# Reshaping a minibinder against a Tle cognate immunity protein

The target was a Tle cognate immunity protein 4 C-terminal domain-containing protein from Sphingomonadaceae.

Target sequence, possibly a single domain: MAPDGTTLVHVASGLRFPEEFEGFTRLRERAFDPGGEYIAIGYDRPLGTGDDRIVVRMAVVHIDQMPPRDHYMIMRQATMSHFAAPTIVSEGPATIPTNRRLKAYRGTFTGYRDGKPWRSSLTTVDYGYWSGRMTAAYPESEAAEAEKYLGVLLAEIRAQRPKAPKR

Its site combined a helical stretch from Arg69 to His82, strands bearing Arg28, Tyr38 and Arg57, and loops carrying Phe32 and Ile63. A 79-residue minibinder met this surface mainly through a helix.

Starting binder: NPEDNKLGDSVVPLEIKREGGKLLRIFKVVASRPILDRLAELIMKMLLPHYIFTLPELEFEGSWERISDTVVVVKVREI

Folding the sequences together gives this model.
């Protein structure tokens, strides 16, 4: 990945990740291989005036022949493992509002963190060469506000079209 | 053509443990004999980076072991 001012660019796909967007801050990024065929990006956003936040973790991965349901099912239990007493609220095929032709799969969960109820989600998207994965987590008591802000972030990121790497 | 969803249907039961105060996550992979080791390797390549990135204050290692013709155990552990 390469910087372009404060924006981080995933060179292999052309995806762009602003440092700041609508109260979200990109706090972390990592490539897990030299070619950038598995990258991860972390965004956090404060909620209210306390220590509560929306926690967003994204991955962009090349996995040959990985339908979004398979990607979701592999990662579901790992995603849920970060919470105590996790429960699946819903799961199924999903639509990406900014590109309704994309195939995606999504689940939502509830569980506990530090003794407080939390809501989380896992979404996987098939972009062709690239697969996208996104998790989001936030306190249940602030879910309506959190989901509104998440919708804004996801519209920004998912308006982009990742491209297969040029070689 | 549609993948038969065999990868996702290789249900990976999550066993969440702490051993000596450290995290251990155990996943069971069940698949047909011809693809089992490749599937286990693919799942490990997805899981280990997930834990490394989501819990950056900890260190993790991963391993897998085939225990039968149709079963592999994948482990991610805090070191």
């Amino acid at each position: 990945m390469a910087p372009d001012g404060t924006t981080l660019v995933h060179v292999a796909s052309g995806l762009r990740f602003p440092e700041e967007f609508e109260g979200f801050t990109r706090l972390r990024e990592r490539a897990f291989d030299p070619g950038g065929e598995y990258i991860a990006i972390g965004y956090d956003r404060p909620l209210g005036t306390g220590d509560d936040r929306i926690v967003v973790r994204m991955a962009v991965v090349h996995i040959d022949q990985m339908p979004p349901r398979d990607h979701y099912m592999i990662m579901r239990q790992a995603t849920m493992s970060h919470f105590a007493a996790p429960t699946i609220v819903s799961e199924g095929p999903a639509t990406i509002p900014t590109n309704r032709r994309l195939k995606a799969y999504r689940g939502t969960f509830t569980g506990y963190r530090d003794g407080k109820p939390w809501r989380s989600s896992l979404t996987t998207v098939d972009y062709g060469y690239w697969s996208g994965r996104m998790t989001a987590a936030y306190p249940e008591s602030e879910a309506a506000e959190a989901e509104k802000y998440l919708g804004v972030l996801l519209a920004e990121i998912r308006a982009q079209r990742p491209k297969a790497p040029k070689r | 053509n549609p993948e038969d969803n065999k990868l996702g249907d290789s249900v990976v039961p999550l066993e969440i443990k702490r051993e000596g105060g450290k995290l251990l996550r155990i996943f069971k992979v069940v698949a047909s004999r011809p693809i089992l080791d490749r599937l286990a390797e693919l799942i490990m390549k997805m899981l280990l980076p997930h834990y490394i990135f989501t819990l950056p204050e900890l260190e993790f290692e991963g391993s897998w072991e085939r225990i039968s013709d149709t079963v592999v155990v994948v482990k991610v552990r805090e070191i």

Every structure and binding effect described here was predicted by computation rather than measured.

## L7P + T54I + L55M

In the starting binder, Leu7 rested against target Met66 and Asp70. Binder Thr54 hydrogen-bonded to target His82, which binder Leu55 also touched. With these swaps, the binder was predicted to grip about as well, so the starting design stayed.

Pro7 left the interface, neighboring polar contacts disappeared, and Ile54 and Met55 only grazed the target. The lost contacts apparently mattered little here.

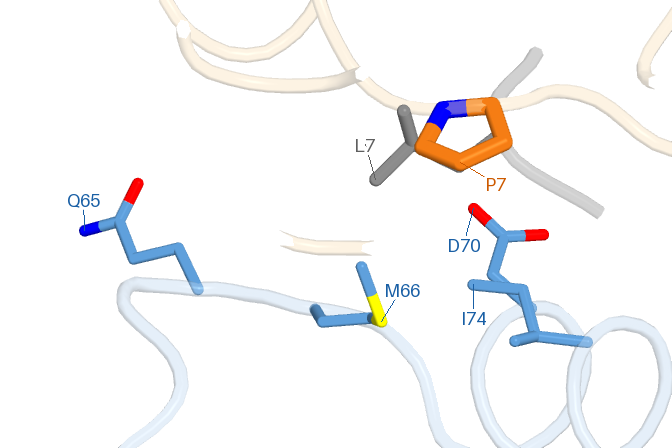
L7P near target Met66 and Asp70, with the old side chain gray, the new one orange and target residues blue. In every panel, a dashed line is a polar contact in that particular model; the discussion ignores those that don't recur across predictions.

## N5G + I52V + F53W

Binder Asn5 grazed target Asp70, and binder Ile52 touched target Phe32. Binder Phe53 lay across the target's strands, at Arg28 to Arg30, Ala40 to Gly42, and Arg57. The predicted outcome was a loss of binding, and the swaps were dropped.

Gly5 remained peripheral and Val52 kept its partner. Trp53 reached target Phe32 but lost Gly42 and Arg57, suggesting that the larger ring fitted the strands less well.

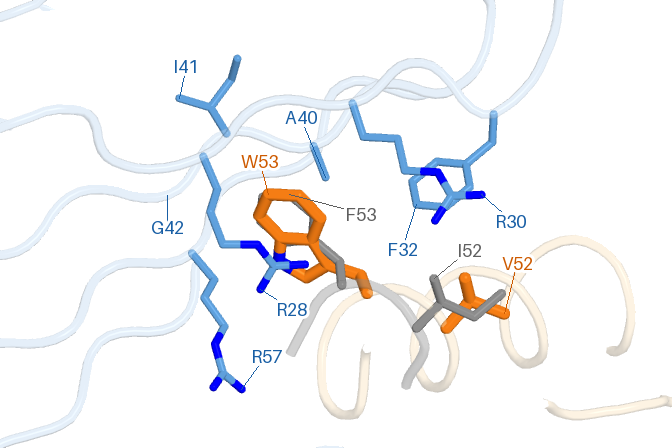
F53W and I52V among target Arg28, Phe32, Gly42 and Arg57.

## F27G + I52W + P56Q

Binder Phe27, Ile52 and Pro56 touched target Ala78, Phe32 and Arg28, respectively. Replacing them yielded a variant expected to grip far less firmly than the best design so far, and it was discarded.

Gly27 lost contact and Gln56 retained little, although Trp52 added target Arg30. Removing an aromatic ring from a binder strand may have undermined both fold and interface.

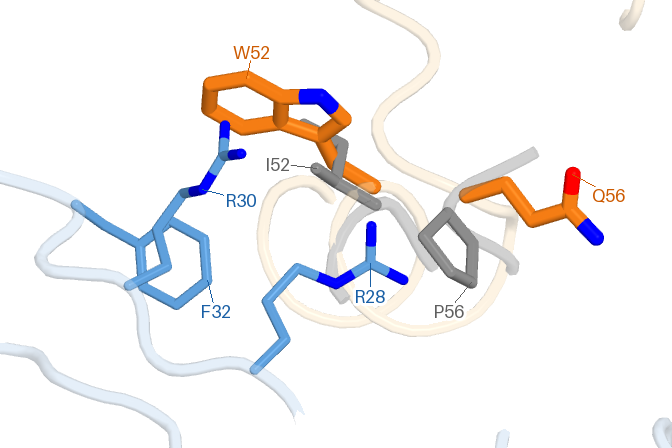
I52W and P56Q beside target Arg28, Arg30 and Phe32.

## L14M + K28L + I52K

Binder Leu14 leaned on target Gln77 and binder Ile52 on target Phe32, while binder Lys28 had no lasting contact. With these swaps, the modelled grip was far worse, and none was kept.

The variant could not be placed reliably, leaving no contacts to interpret. A charged lysine beside the target's greasy Phe32 was one possible cause.

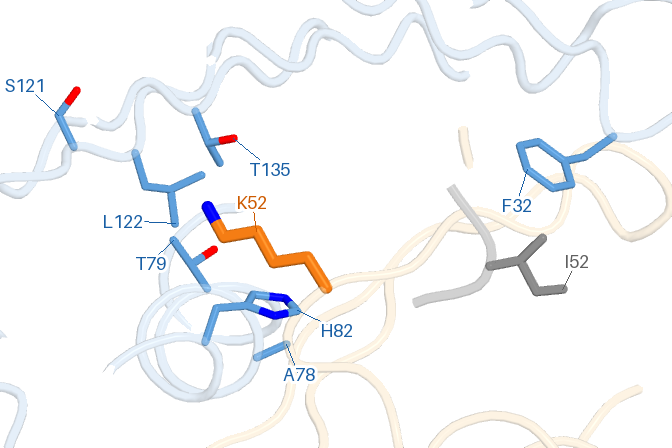
I52K near target Phe32 and His82, with the variant laid onto the earlier design's pose.

## L14N + M46L + Y51S

Binder Leu14 met target Gln77, and binder Met46 nestled among target Ile63, His71, Ile74 and Met75. Binder Tyr51 touched target Ala78 and His82 and hydrogen-bonded to Ser81. The computed outcome was a large loss of binding, so the starting design stood.

Asn14 lost contact, Ser51 kept only faint ones, and Leu46 traded target His71 and Met75 for Val61. Reduced hydrophobic cover on the target's helix probably hurt, though no swap was isolated.

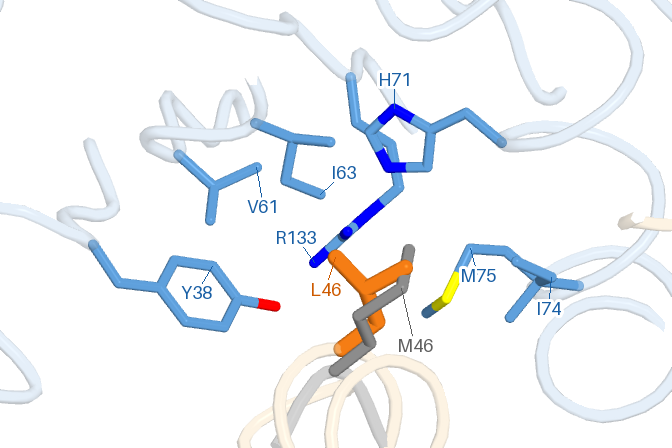
M46L among target Val61, Ile63, His71, Ile74 and Met75.

## E3L + I43T + F53V

Binder Glu3 had no stable partner, binder Ile43 touched target Ile74, and binder Phe53 spanned the target's strands. The swaps yielded a binder predicted to grip less firmly, and were dropped.

Leu3 stayed free and Thr43 made only slight contact. Val53 reached just target Phe32 and Arg57, losing the backbone hydrogen bond to Arg28. Valine was probably too small to replace the ring.

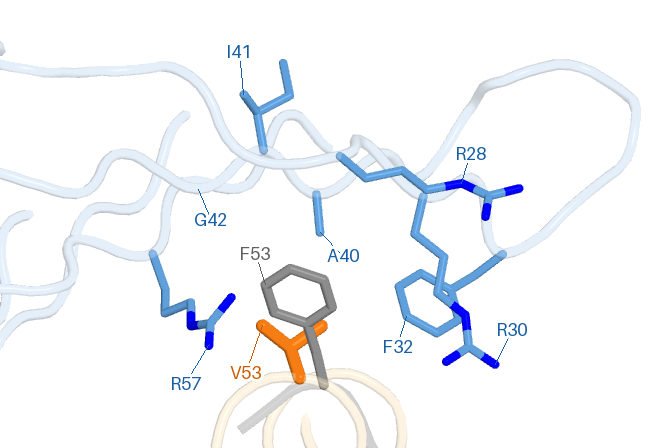
F53V facing target Arg28, Phe32, Ala40 and Arg57.

## R25L + I43T + P49G

Binder Arg25 touched target Ser81, binder Ile43 met target Ile74, and binder Pro49 sat against target Phe32 and Tyr38. With these swaps, the binder was predicted to grip better and became the best design so far.

Leu25 reached target Ala78, while Thr43 and Gly49 only skimmed the surface. Binder His50 gained a backbone hydrogen bond to target Tyr38. Removing a rigid proline may have let the binder's helix settle, though the other swaps could have contributed.

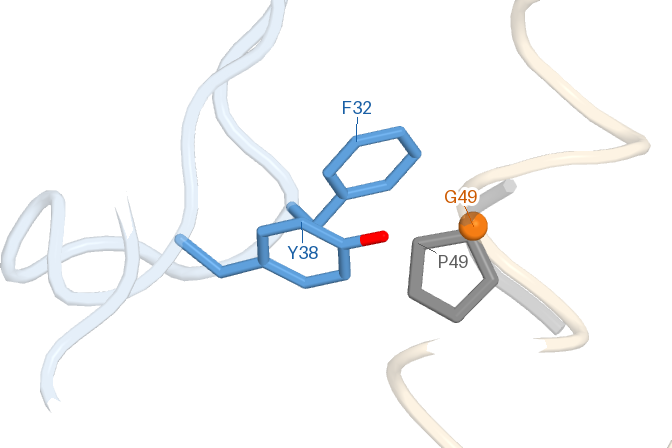
P49G beside target Phe32 and Tyr38.

## V11E + K45E + E57K

Binder loop residue Val11 touched target Ile74, binder Lys45 grazed target Tyr38, and binder Glu57 had no lasting contact. The outcome was a large predicted gain in binding, and all three swaps were carried forward.

Glu11 brushed target Met73, Glu45 remained marginal, and Lys57 stayed free, which hardly explained the gain. The benefit may have been indirect: binder Pro2 now met target Gln65, and binder Asn5 touched target Ile63 and hydrogen-bonded to the Asp64 backbone.

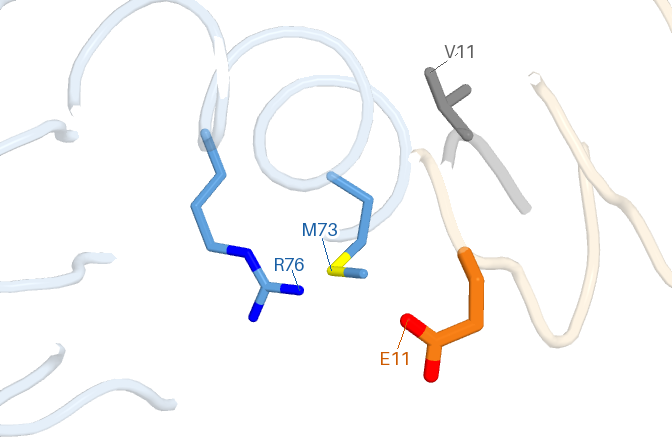
V11E near target Met73 and Arg76, with the old binder laid onto the new pose.

## L36A + E45K + G49P

Binder Leu36 had no stable target contact. Binder Glu45 and Gly49 grazed target Tyr38, the glycine also brushing Phe32. The swaps yielded a variant expected to grip far less firmly than the best design so far, and it was set aside.

Ala36 and Lys45 changed little locally. Pro49 regained its earlier contacts, but binder Asn5 lost target Ile63 and Met66. Proline may have strained the helix, or alanine loosened the fold.

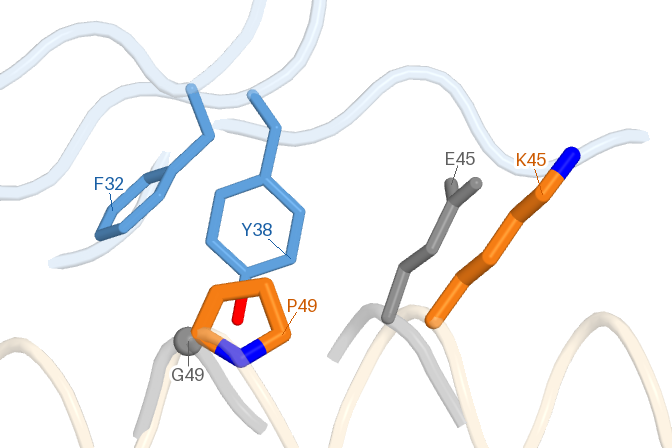
G49P and E45K near target Phe32 and Tyr38.

## E45K + E59R + V72I

Binder Glu45 lightly touched target Tyr38, while binder Glu59 and Val72 had no regular partners on the target. With these swaps, the computed grip was about the same, and none was adopted.

The replacements were equally peripheral. This suggested that the charge at binder position 45 had driven neither the earlier gain nor the preceding loss.

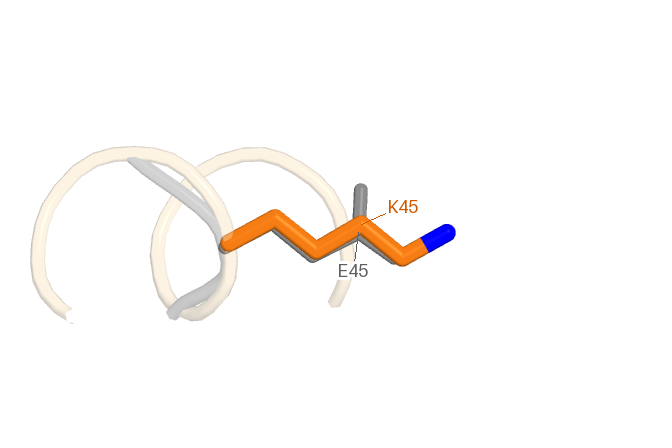
E45K, with no target residue close enough to be drawn.

## L42M + T43I + I52Q

Binder Leu42 and Thr43 touched target Ile63 and Ile74, respectively, and binder Ile52 lay against target Arg30 and Phe32. The modelled outcome was a large loss of binding, and the variant was discarded.

The binder shifted, bringing Met42 and Ile43 onto target Met75, while Gln52 left target Phe32. Losing a hydrophobic contact while adding bulk elsewhere may have displaced the helix.

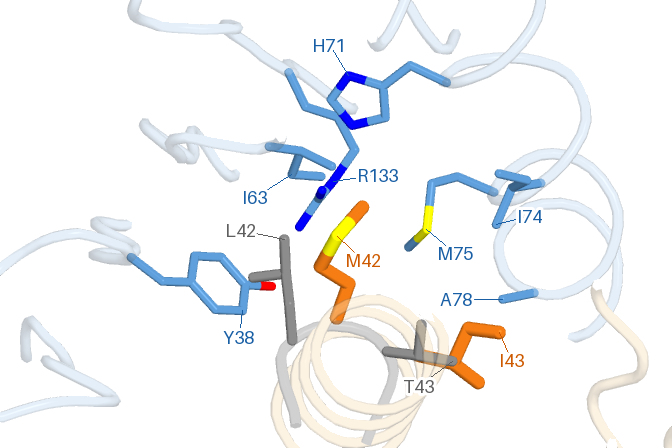
L42M and T43I near target Ile63, Ile74 and Met75, with the old binder laid onto the new pose.

## L7H + G8D + L42H

Binder Leu7 touched target Ile74 and made a backbone hydrogen bond to Asp70. Binder Gly8 skimmed target Arg69 and Asp70, and binder Leu42 met target Ile63. The swaps yielded a weaker predicted grip and were not kept.

His42 held its contact, but His7 detached, and binder Pro2 and Asn5 lost contacts. Asp8 sat near target Asp70, where like charges probably repelled the loop.

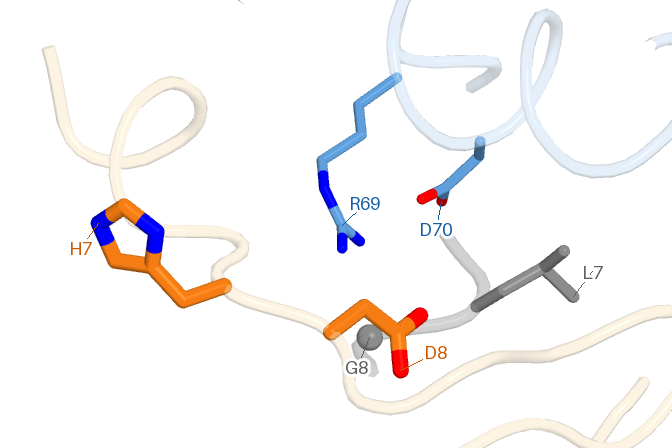
L7H and G8D near target Arg69 and Asp70, with the old binder laid onto the new pose.

## P2I + S10D + L47V

Binder Pro2 touched target Gln65, binder Ser10 grazed target Arg69, Asp70 and Met73, and binder Leu47 pressed against target Ile74 and Met75. With these swaps, the binder was expected to grip far worse, so they were dropped.

Ile2 and Asp10 made no lasting contact, and the shorter Val47 scarcely reached the target's helix. Binder Asn5 also let go, so both loop and helix may have suffered.

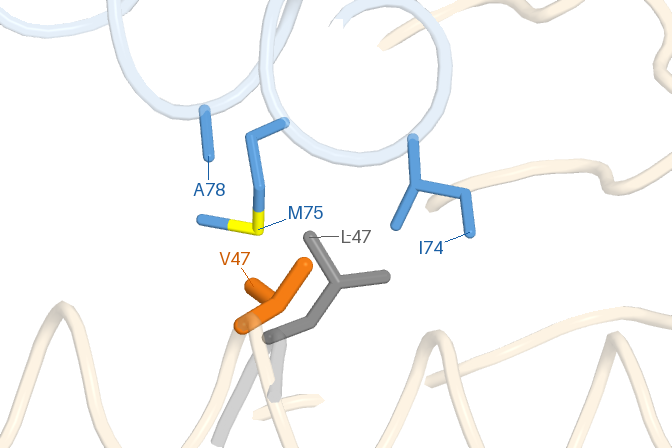
L47V opposite target Ile74, Met75 and Ala78.

## E45R + Y51F + T54N

Binder Glu45 brushed target Tyr38, while binder Tyr51 and Thr54 hydrogen-bonded to target Ser81 and His82, respectively. The predicted outcome was no real change in binding, and the best design so far stayed.

Arg45 remained marginal and those hydrogen bonds vanished, but Phe51 kept tyrosine's contacts with target Ala78 and His82. Alongside the serine variant, this suggested that the ring mattered more than its hydroxyl.

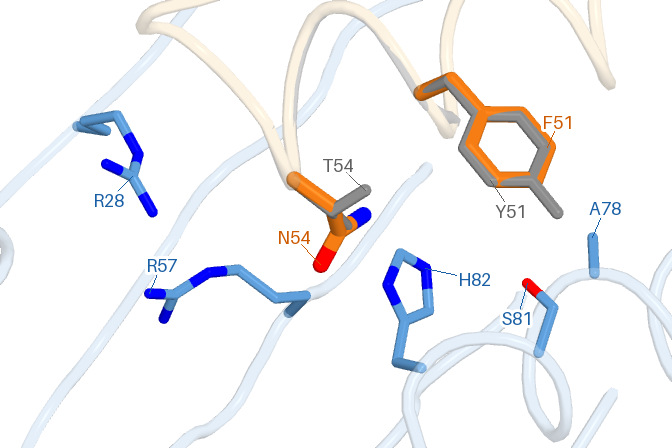
Y51F and T54N near target Arg57, Ala78, Ser81 and His82.

## E11V + T43I + G49P

Binder Glu11 grazed target Met73, binder Thr43 touched target Ile74, and binder Gly49 skimmed target Phe32 and Tyr38. Restoring their starting residues yielded a binder predicted to grip far less firmly, and it was discarded.

Val11 engaged target Asp70 and Ile74, and Ile43 and Pro49 made their original contacts, but binder Pro2 and Asn5 lost contacts with the target's loop. Snugger local packing may have come at the cost of the overall pose.

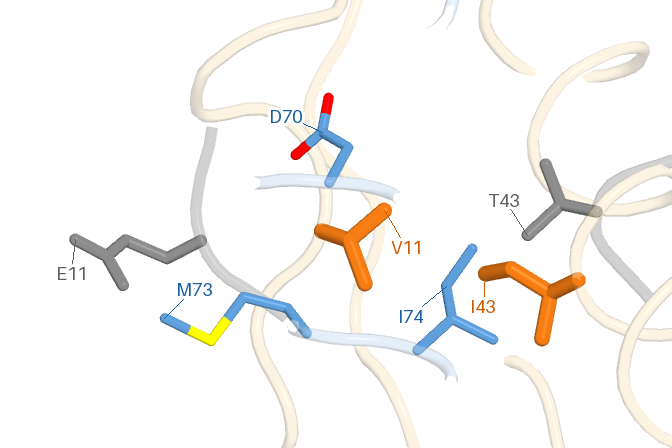
E11V and T43I near target Asp70, Met73 and Ile74, with the old binder laid onto the new pose.

## V11E + R25L + I43T + K45E + P49G + E57K

The best design overall carried these six swaps. It was predicted to bind far better than the start, with a confidently modelled interface.

Final binder: NPEDNKLGDSEVPLEIKREGGKLLLIFKVVASRPILDRLAELTMEMLLGHYIFTLPKLEFEGSWERISDTVVVVKVREI

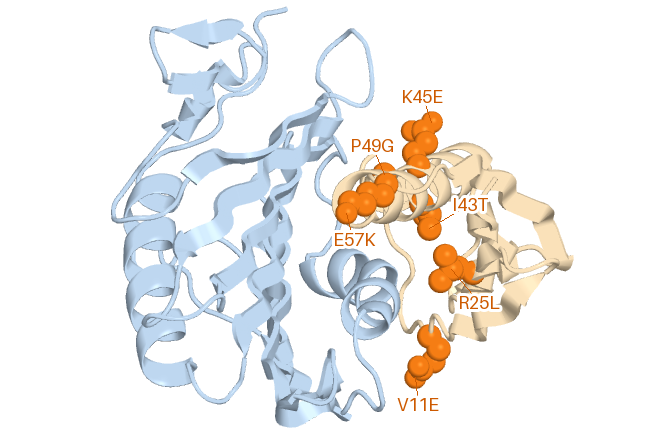
The final complex, with the target pale blue, the binder pale orange and side chains that differ from the start as orange spheres.

## What this target wanted from a binder

Because swaps came in groups, preferences at single positions remained inferences. The predictions favored a hydrophobic binder face, with Leu42, Met46 and Leu47 covering target Ile63, Ile74 and Met75, and binder Leu14 and Phe27 beside target Gln77 and Ala78. They also favored an aromatic ring at binder position 51, isoleucine at 52 against target Phe32, and phenylalanine at 53 across the strands.

The strongest predicted binding combined binder Glu11, Thr43 and Gly49 with an N-terminal loop engaged through Pro2, Asn5 and Leu7. Binder position 45 tolerated either charge, and the hydrogen bond from 54 seemed dispensable. The predictions favored avoiding proline at binder position 49, aspartate at 8 or 10 near target Asp70, polar side chains at 52, and smaller replacements for the large hydrophobic residues that carried the interface.